Client: How does a binder grip a surface where glycines and other small residues leave backbone exposed between hydrophobic and charged side chains? My target is a C-type cytochrome linked to methanol metabolism in Alphaproteobacteria.

Target sequence: MAKEVKTPDGCITQEGAEFKDGKWVLPDGTPTFRVCKKDNNIVVDWATYNGYRRYHGECHVCHGPNGLGSTYAPALAESLKNMDYGTFLGVVASGRVRDAAGTKFVMPAFGDNKNVMCFINDLYVYLKARGDALPAGQLGGRNRDEKPEEAKAEEKACLGS

Starting minibinder: QPPPSEESDRAFRRILIMILVRLIGAPEEKFKNMSAEELQKLIRRYPRYARRNGGPFANYPFPEPEDENDEEIAELLRRVR

Predicted starting complex, target first:
């Protein structure tokens, strides 16, 4: 897993991240986050913010607010500390069973869900950021970068709207 | 707003293919002739298939569907490998 680094302008990201086509990516193409602290305010890259929105739309019920877990699911943010990108893709697409104290918890398979799959990278980036750099809390318009034109185009194309 | 179009279908397929390149490791061009439905089957079923057939994910606790057709996924995989 790539190492977290602090940038000179007060942001936390992963070592080697470059901004390409409206997204922060590592040299191998894996998506990553950028979380900045400015004057007691947090500003995240668009993908991280969009992952936050989509998480609350599709994933919140089973994994709890802000990825911290619930009585029905493990803490996603903690799980991603030891989960590579490929494994994350497999888990979201195929589901997961977790056994805790003799009780099974089931994450459903989302591979047929267009509202999840079109934003699977944003979900990854948000949850990875939550585990590595982003404190718990709500994000709004003050807490994010402007939506890139590339993100607008990709969303419209994938969802058909 | 226009109804779903061939362009929208191609864009969705492009995202699914990007995921499959990372998940399976096959080159992007191997997936070009698959429908979105076929790509979604691969994305949803490949990790469990790989686990059952000596591939990656060997100890990952995926859900255990009642009965899943490994032959169907094997056929799709032959088209990309």
């Amino acid at each position: 897993m790539a190492k977290e680094v602090k940038t000179p302008d007060g942001c936390i990201t992963q070592e080697g991240a470059e901004f390409k086509d409206g997204k922060w990516v590592l040299p191998d193409g894996t998506p990553t986050f950028r979380v900045c602290k400015k004057d007691n305010n947090i500003v995240v890259d668009w993908a991280t913010y969009n992952g936050y929105r989509r998480y609350h739309g599709e994933c919140h019920v089973c994994h709890g607010p802000n990825g911290l877990g619930s009585t029905y699911a493990p803490a996603l943010a903690e799980s991603l500390k030891n989960m590579d990108y490929g494994t994350f893709l497999g888990v979201v697409a195929s589901g997961r069973v977790r056994d805790a104290a003799g009780t099974k918890f089931v994450m459903p398979a989302f591979g047929d869900n267009k509202n999840v799959m079109c934003f699977i990278n944003d979900l990854y980036v948000y949850l990875k950021a939550r585990g590595d750099a982003l404190p718990a809390g709500q994000l709004g318009g003050r807490n994010r970068d402007e939506k890139p034109e590339e993100a607008k185009a990709e969303e419209k194309a994938c969802l058909g709207s | 707003q226009p109804p779903p179009s061939e362009e929208s279908d191609r864009a969705f397929r492009r995202i699914l293919i990007m995921i499959l390149v990372r998940l399976i490791g096959a080159p992007e061009e191997k997936f070009k002739n698959m429908s979105a439905e076929e790509l979604q089957k691969l994305i949803r079923r490949y990790p469990r298939y790989a686990r059952r057939n000596g591939g990656p994910f060997a100890n990952y606790p995926f859900p255990e569907p009642e009965d899943e057709n490994d032959e169907e996924i094997a056929e799709l995989l032959r088209r990309v490998r």

Consultant: We can compare each variant with the template, meaning the best design so far. All structures and outcomes here are computed, not measured.

Client: Binder Phe62, in a loop, rests against target Val91 and Ser94. What does p.Phe62Leu do?

Consultant: It ranks about level, so the template stays. Leucine only grazes target Gly95 and Val97, but binder Gln40 and Ile43 gain hydrogen bonds, which may compensate.

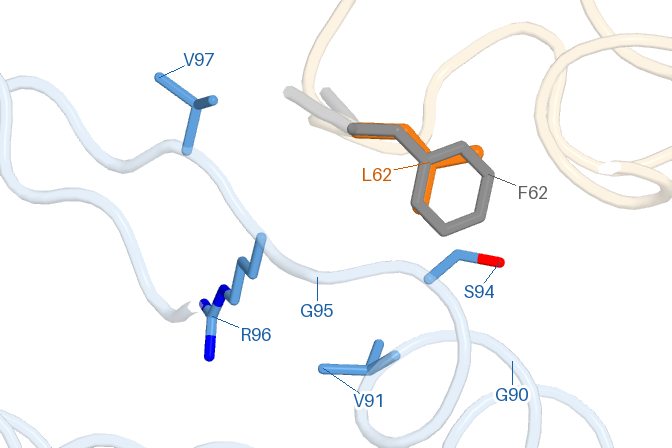
The swap p.Phe62Leu near target Val91, Ser94, Gly95 and Val97, with the old side chain gray, the new one orange and target residues blue. Only one of the repeated predictions is pictured each time, with dashes for its possible hydrogen bonds; the description keeps to bonds found in a majority of the models.

Client: Binder Leu16, in helix 1, has no lasting target contact. What about p.Leu16Glu?

Consultant: Predicted binding is essentially unchanged, and the swap is dropped. Glutamate finds no steady partner either, which may be why its charge is tolerated.

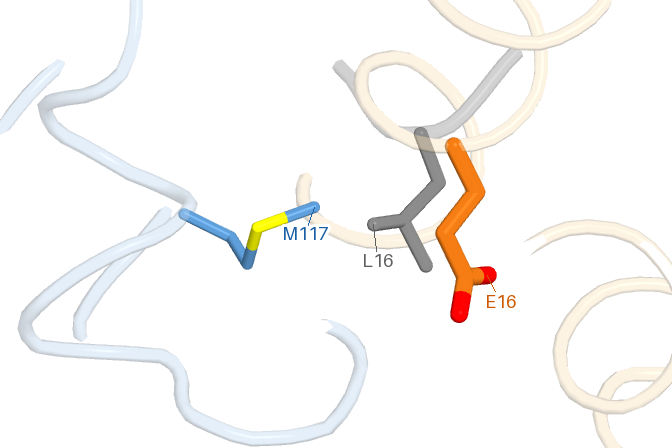
The swap p.Leu16Glu beside target Met117.

Client: And p.Pro47Val, where the helix 3 proline lies against target Gly90 and Ser94?

Consultant: That ranks higher and becomes the template. Valine covers the same residues, while binder Tyr60 gains target Met83 and binder Ser8 loses hydrogen bonds. Valine restores the backbone NH that proline lacks, so it plausibly steadies the helix while still fitting this shallow patch.

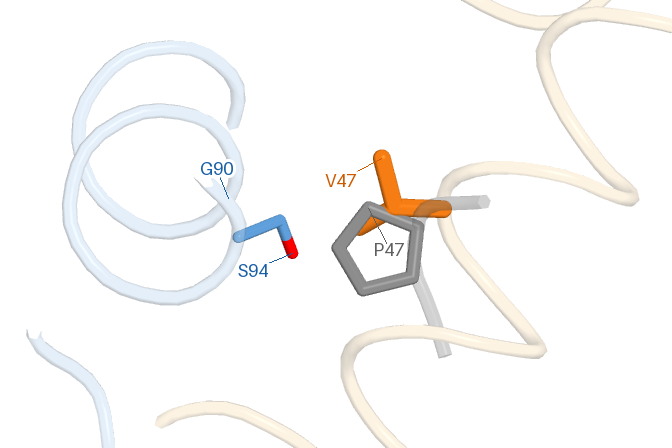
The swap p.Pro47Val against target Gly90 and Ser94.

Client: Take p.Leu16Ile/p.Val47Ala/p.Phe62Leu. In the template, Leu16 skims target Gly111 and Met117, Val47 covers target Gly90 and Ser94, and Phe62 meets target Ser94 and Gly95.

Consultant: The predicted loss is large, and no reliable bound arrangement emerges. Alanine may leave the shallow patch underfilled, but the swaps cannot be judged separately here.

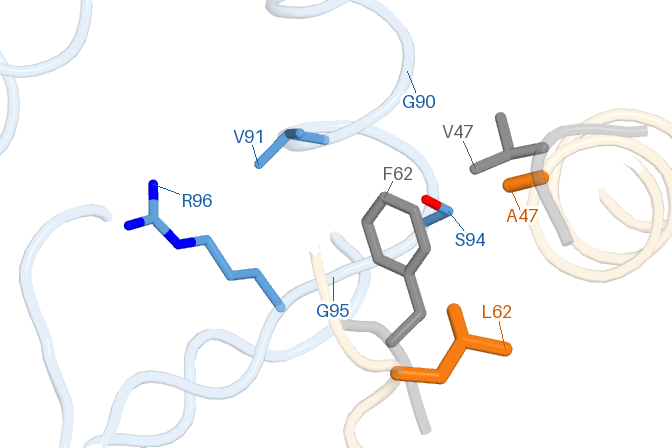
The swaps p.Phe62Leu and p.Val47Ala near target Gly90, Ser94 and Gly95.

Client: What if that lightly touching binder Leu16 changes alone, as p.Leu16Tyr?

Consultant: The variant ranks far lower, and the binder cannot be placed with confidence. The ring may be hard to accommodate in this particular template, though there are no contacts to confirm that.

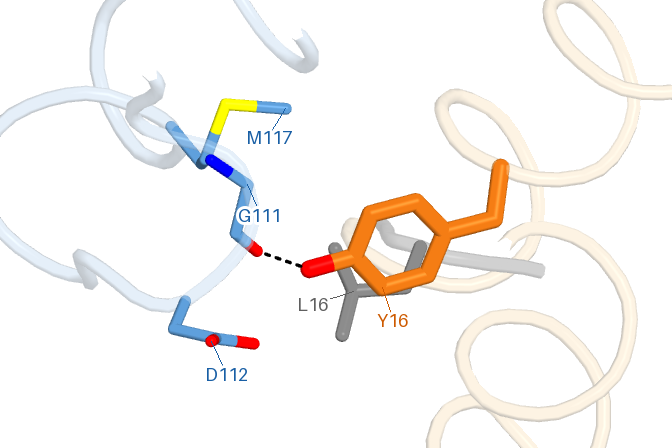
The swap p.Leu16Tyr near target Gly111, Asp112 and Met117.

Client: Binder Glu7, early in helix 1, brushes target Ala157. How does p.Glu7Arg fare?

Consultant: It underperforms in silico. Arginine brushes the same alanine, and binder Phe62 loses target Gly95, which explains little. Possibly a positive charge is less welcome near the helix's amino end.

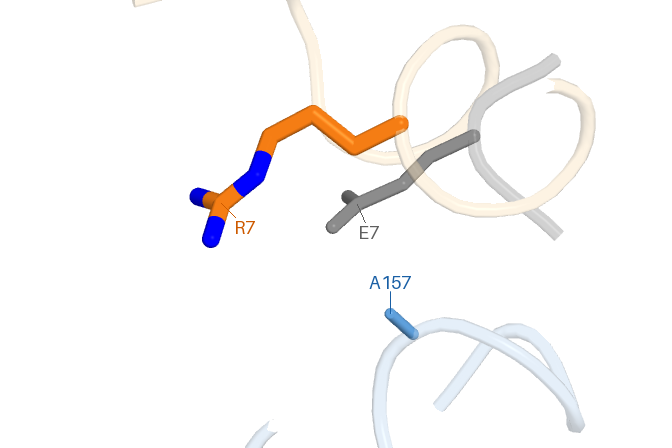
The swap p.Glu7Arg beside target Ala157.

Client: And p.Met18Ile? That helix 1 methionine lightly touches target Tyr85, Leu89 and Asn121.

Consultant: It is predicted to bind much worse. Isoleucine makes no steady contact, and binder Arg22 loses its salt bridge to target Asp28. A shorter, branched side chain probably lacks methionine's flexible reach.

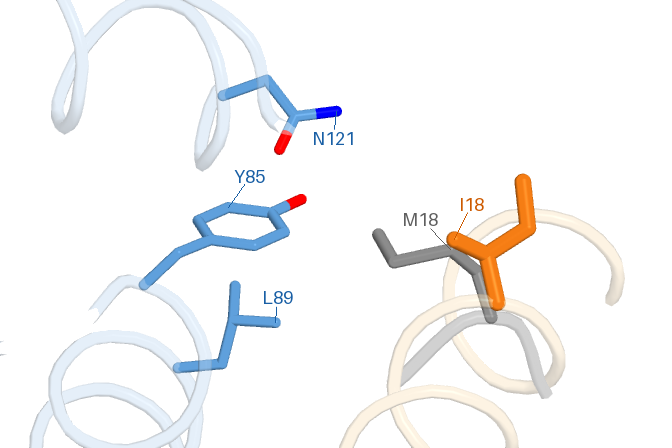
The swap p.Met18Ile near target Tyr85, Leu89 and Asn121.

Client: Consider p.Phe12Leu/p.Arg44Gln/p.Arg51Ala. Binder Phe12, in helix 1, contacts target Asp112, Lys114 and Met117. In binder helix 3, Arg44 meets target Ser94 and Arg51 has no steady partner.

Consultant: This is a predicted gain, and all three swaps carry forward. Leu12 keeps target Lys114 and Met117, Gln44 keeps target Ser94, and Ala51 stays clear. Binder Asp9 gains a salt bridge to target Lys114, and binder Met18 settles onto target Leu89. A smaller residue at 12 may seat the helix better, but no single swap can take the credit.

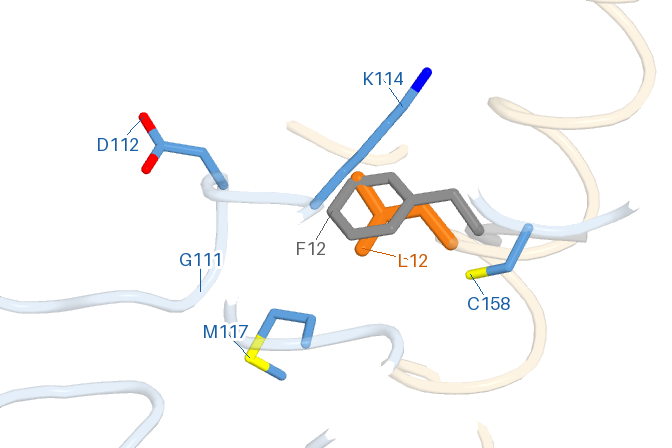
The swap p.Phe12Leu near target Asp112, Lys114 and Met117.

Client: What of p.Leu12Glu/p.Leu16Val/p.Ile43Leu? Binder Leu12 has those contacts, Leu16 skims target Gly111 and Met117, and Ile43 in helix 3 grazes target Ala93 and Ser94.

Consultant: It ranks far below the template, with no trustworthy model of the complex. Putting a carboxylate against target Met117 could be costly, although the other swaps may contribute.

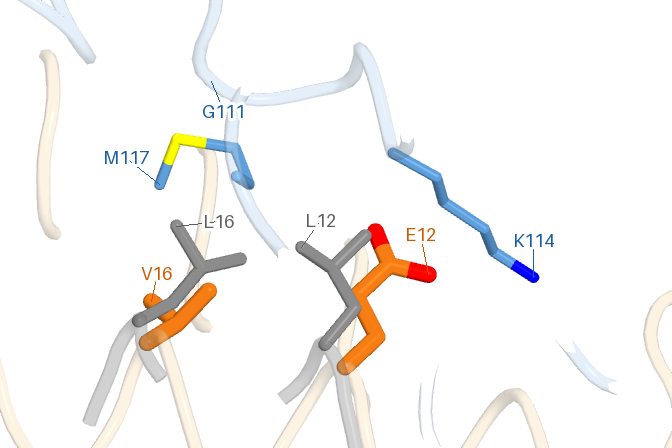
The swaps p.Leu12Glu and p.Leu16Val near target Gly111, Lys114 and Met117.

Client: Binder Pro56, in the loop, just reaches target Thr87. What happens with p.Pro56Arg?

Consultant: A large predicted loss follows. Arginine finds no stable partner here, binder Val47 loses target Ser94, and binder Phe57 loses target Gly90. Giving up proline's rigidity without gaining a contact may unsettle the loop.

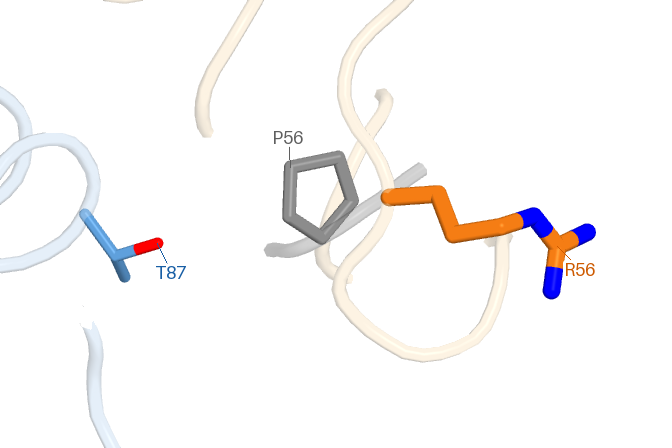
The swap p.Pro56Arg beside target Thr87.

Client: In helix 1, binder Ser8 hydrogen-bonds to target Lys114 and the backbone of target Cys158. How about p.Ser8Leu?

Consultant: It underperforms badly in silico. Leucine merely grazes target Lys114, and the salt bridge from binder Asp9 disappears. The position seems to suit a small hydroxyl side chain, whose bonding leucine cannot replace.

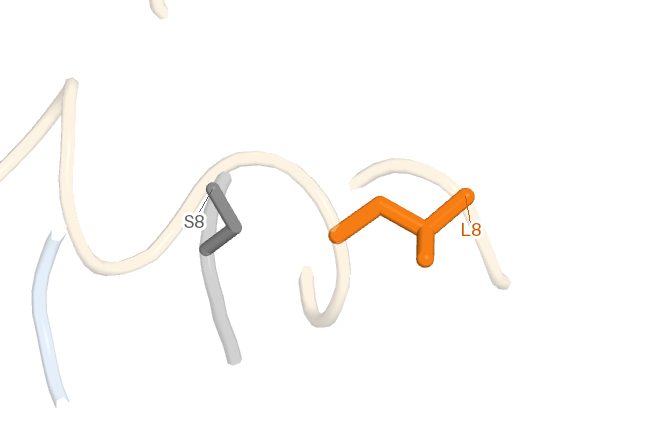
The swap p.Ser8Leu, with the old binder laid onto the new pose.

Client: And p.Leu12Ala, shortening the leucine that lies against target Lys114 and Met117?

Consultant: Predicted binding is much worse. Alanine keeps only a faint touch on target Lys114, and binder Met18 loses target Leu89. Position 12 apparently needs enough nonpolar bulk to span the target's lysine and methionine.

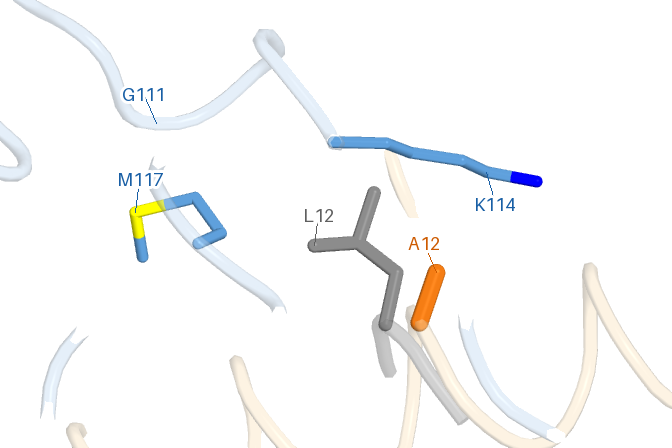
The swap p.Leu12Ala near target Lys114 and Met117.

Client: Binder Ile19, in helix 1, sits against target Leu89. What does p.Ile19Leu give?

Consultant: It ranks far lower, and its placement on the target is uncertain. The two residues are isomers, so I infer that the position of the branch matters here.

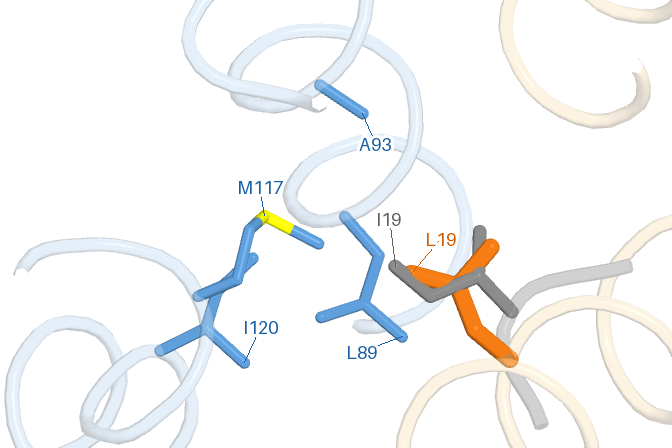
The swap p.Ile19Leu near target Leu89, Ala93, Met117 and Ile120.

Client: Binder Pro61, in the loop, shares a backbone hydrogen bond with target Val97. What about p.Pro61Glu?

Consultant: It outperforms the template in silico and replaces it. Glutamate keeps that bond and also leans against the valine, despite the like charge of target Asp99 nearby. A more flexible backbone and longer side chain may fit this strand better.

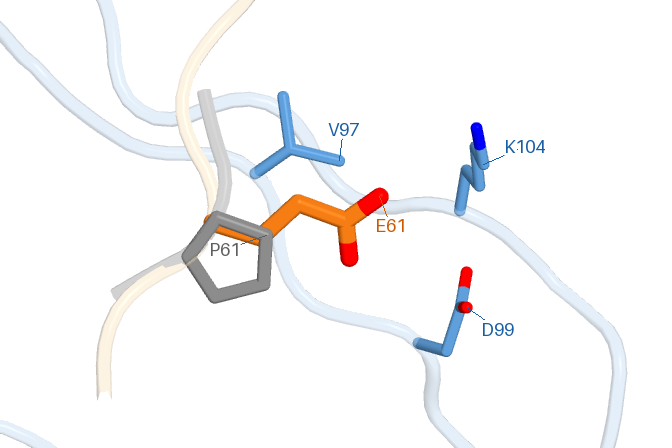
The swap p.Pro61Glu near target Val97, Asp99 and Lys104.

Client: Take p.Ile15Val/p.Gln40Thr/p.Phe57Leu. Binder Ile15, in helix 1, touches target Met117. Gln40, in helix 3, bonds to target Ala93's backbone and meets target Gly111. The loop's Phe57 covers target Thr87, Gly90 and Val91.

Consultant: The combination ranks lower. Val15 keeps its contact, but Thr40 loses the hydrogen bond and Leu57 retains only target Thr87. A flat ring probably covers the glycine-bearing helix better, though that swap is not isolated.

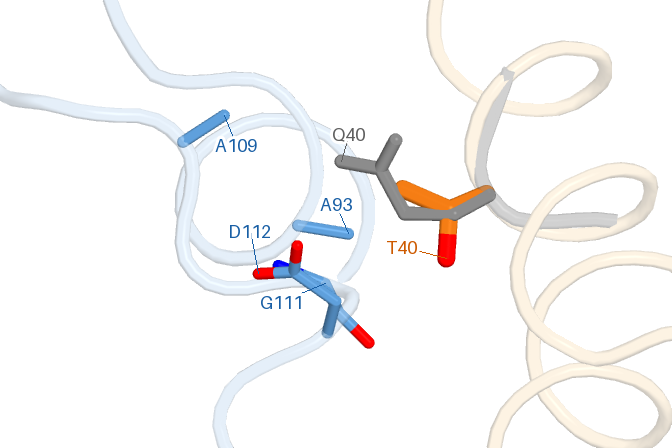
The swap p.Gln40Thr near target Ala93 and Gly111.

Client: Binder Tyr60 spreads from the loop across target Met83, Thr87, Val91 and Arg96. How does p.Tyr60Asn do?

Consultant: It brings a large predicted loss. Asparagine touches and hydrogen-bonds to target Arg96 but gives up the rest. That bond seemingly cannot replace broad aromatic coverage.

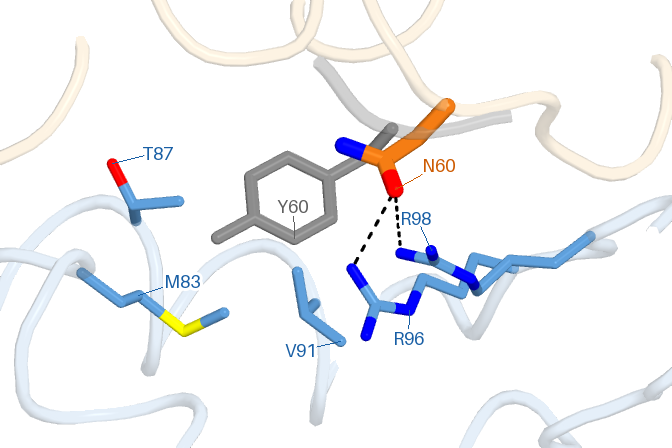
The swap p.Tyr60Asn near target Met83, Thr87, Val91 and Arg96.

Client: And p.Leu16Tyr/p.Gln40Asn/p.Pro56Arg? Binder Leu16 and Gln40 both meet target Gly111, Gln40 bonds to target Ala93's backbone, and Pro56 brushes target Thr87.

Consultant: This is predicted to bind better and becomes the template. Tyr16 hydrogen-bonds to target Gly111's backbone and contacts target Met117. Arg56 forms a salt bridge with target Asp84 and lies along target Thr87. Asn40 keeps target Gly111, while binder Gln44 takes over the bond to target Ala93.

The tyrosine and arginine swaps each ranked far lower alone on earlier templates, so context matters. The shorter Asn40 may make room for tyrosine, and Glu61 may help the loop present arginine, but neither idea is tested separately.

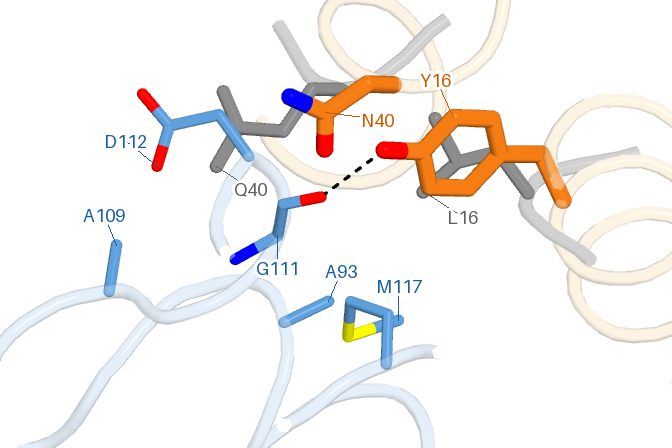
The swaps p.Gln40Asn and p.Leu16Tyr near target Ala93, Gly111 and Met117.

Client: Which design is best overall?

Consultant: That one, which ranks far above the start and has a confidently predicted interface. It carries p.Phe12Leu/p.Leu16Tyr/p.Gln40Asn/p.Arg44Gln/p.Pro47Val/p.Arg51Ala/p.Pro56Arg/p.Pro61Glu.

Final sequence: QPPPSEESDRALRRIYIMILVRLIGAPEEKFKNMSAEELNKLIQRYVRYAARNGGRFANYEFPEPEDENDEEIAELLRRVR

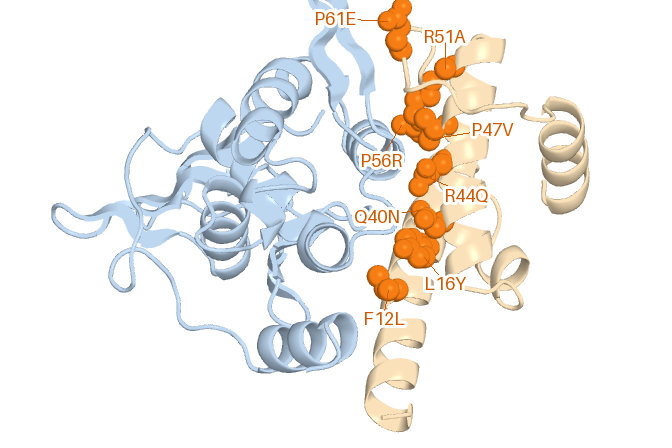
The whole final complex, with the target pale blue, the binder pale orange and side chains that differ from the start as orange spheres.

Client: So what does this target want from a binder?

Consultant: Along binder helix 1, the predictions favor well-fitted nonpolar side chains: Leu12 against target Lys114, Ile15 against target Met117, and Met18 and Ile19 against target Leu89. Polar anchors flank them, with small Ser8 bonding to target Lys114 and nearby backbone, and Arg22 pairing with target Asp28.

Over the target's shallow helix, they favor compact Val47 and the rings of Phe57 and Tyr60, with Gln44 bonding to exposed backbone. Binder Glu61 holds the adjoining strand through its main chain. Tyr16 and Arg56 are favored only in a combination that includes Asn40, where both find partners.

They disfavor leucine at binder position 8, arginine at 7, trimming 12 to alanine, isoleucine at 18, leucine at 19 and losing the ring at 60. Even a conservative swap can bring a large predicted loss, and one that ranks lower alone may still belong in a higher-ranking design once its neighbors change.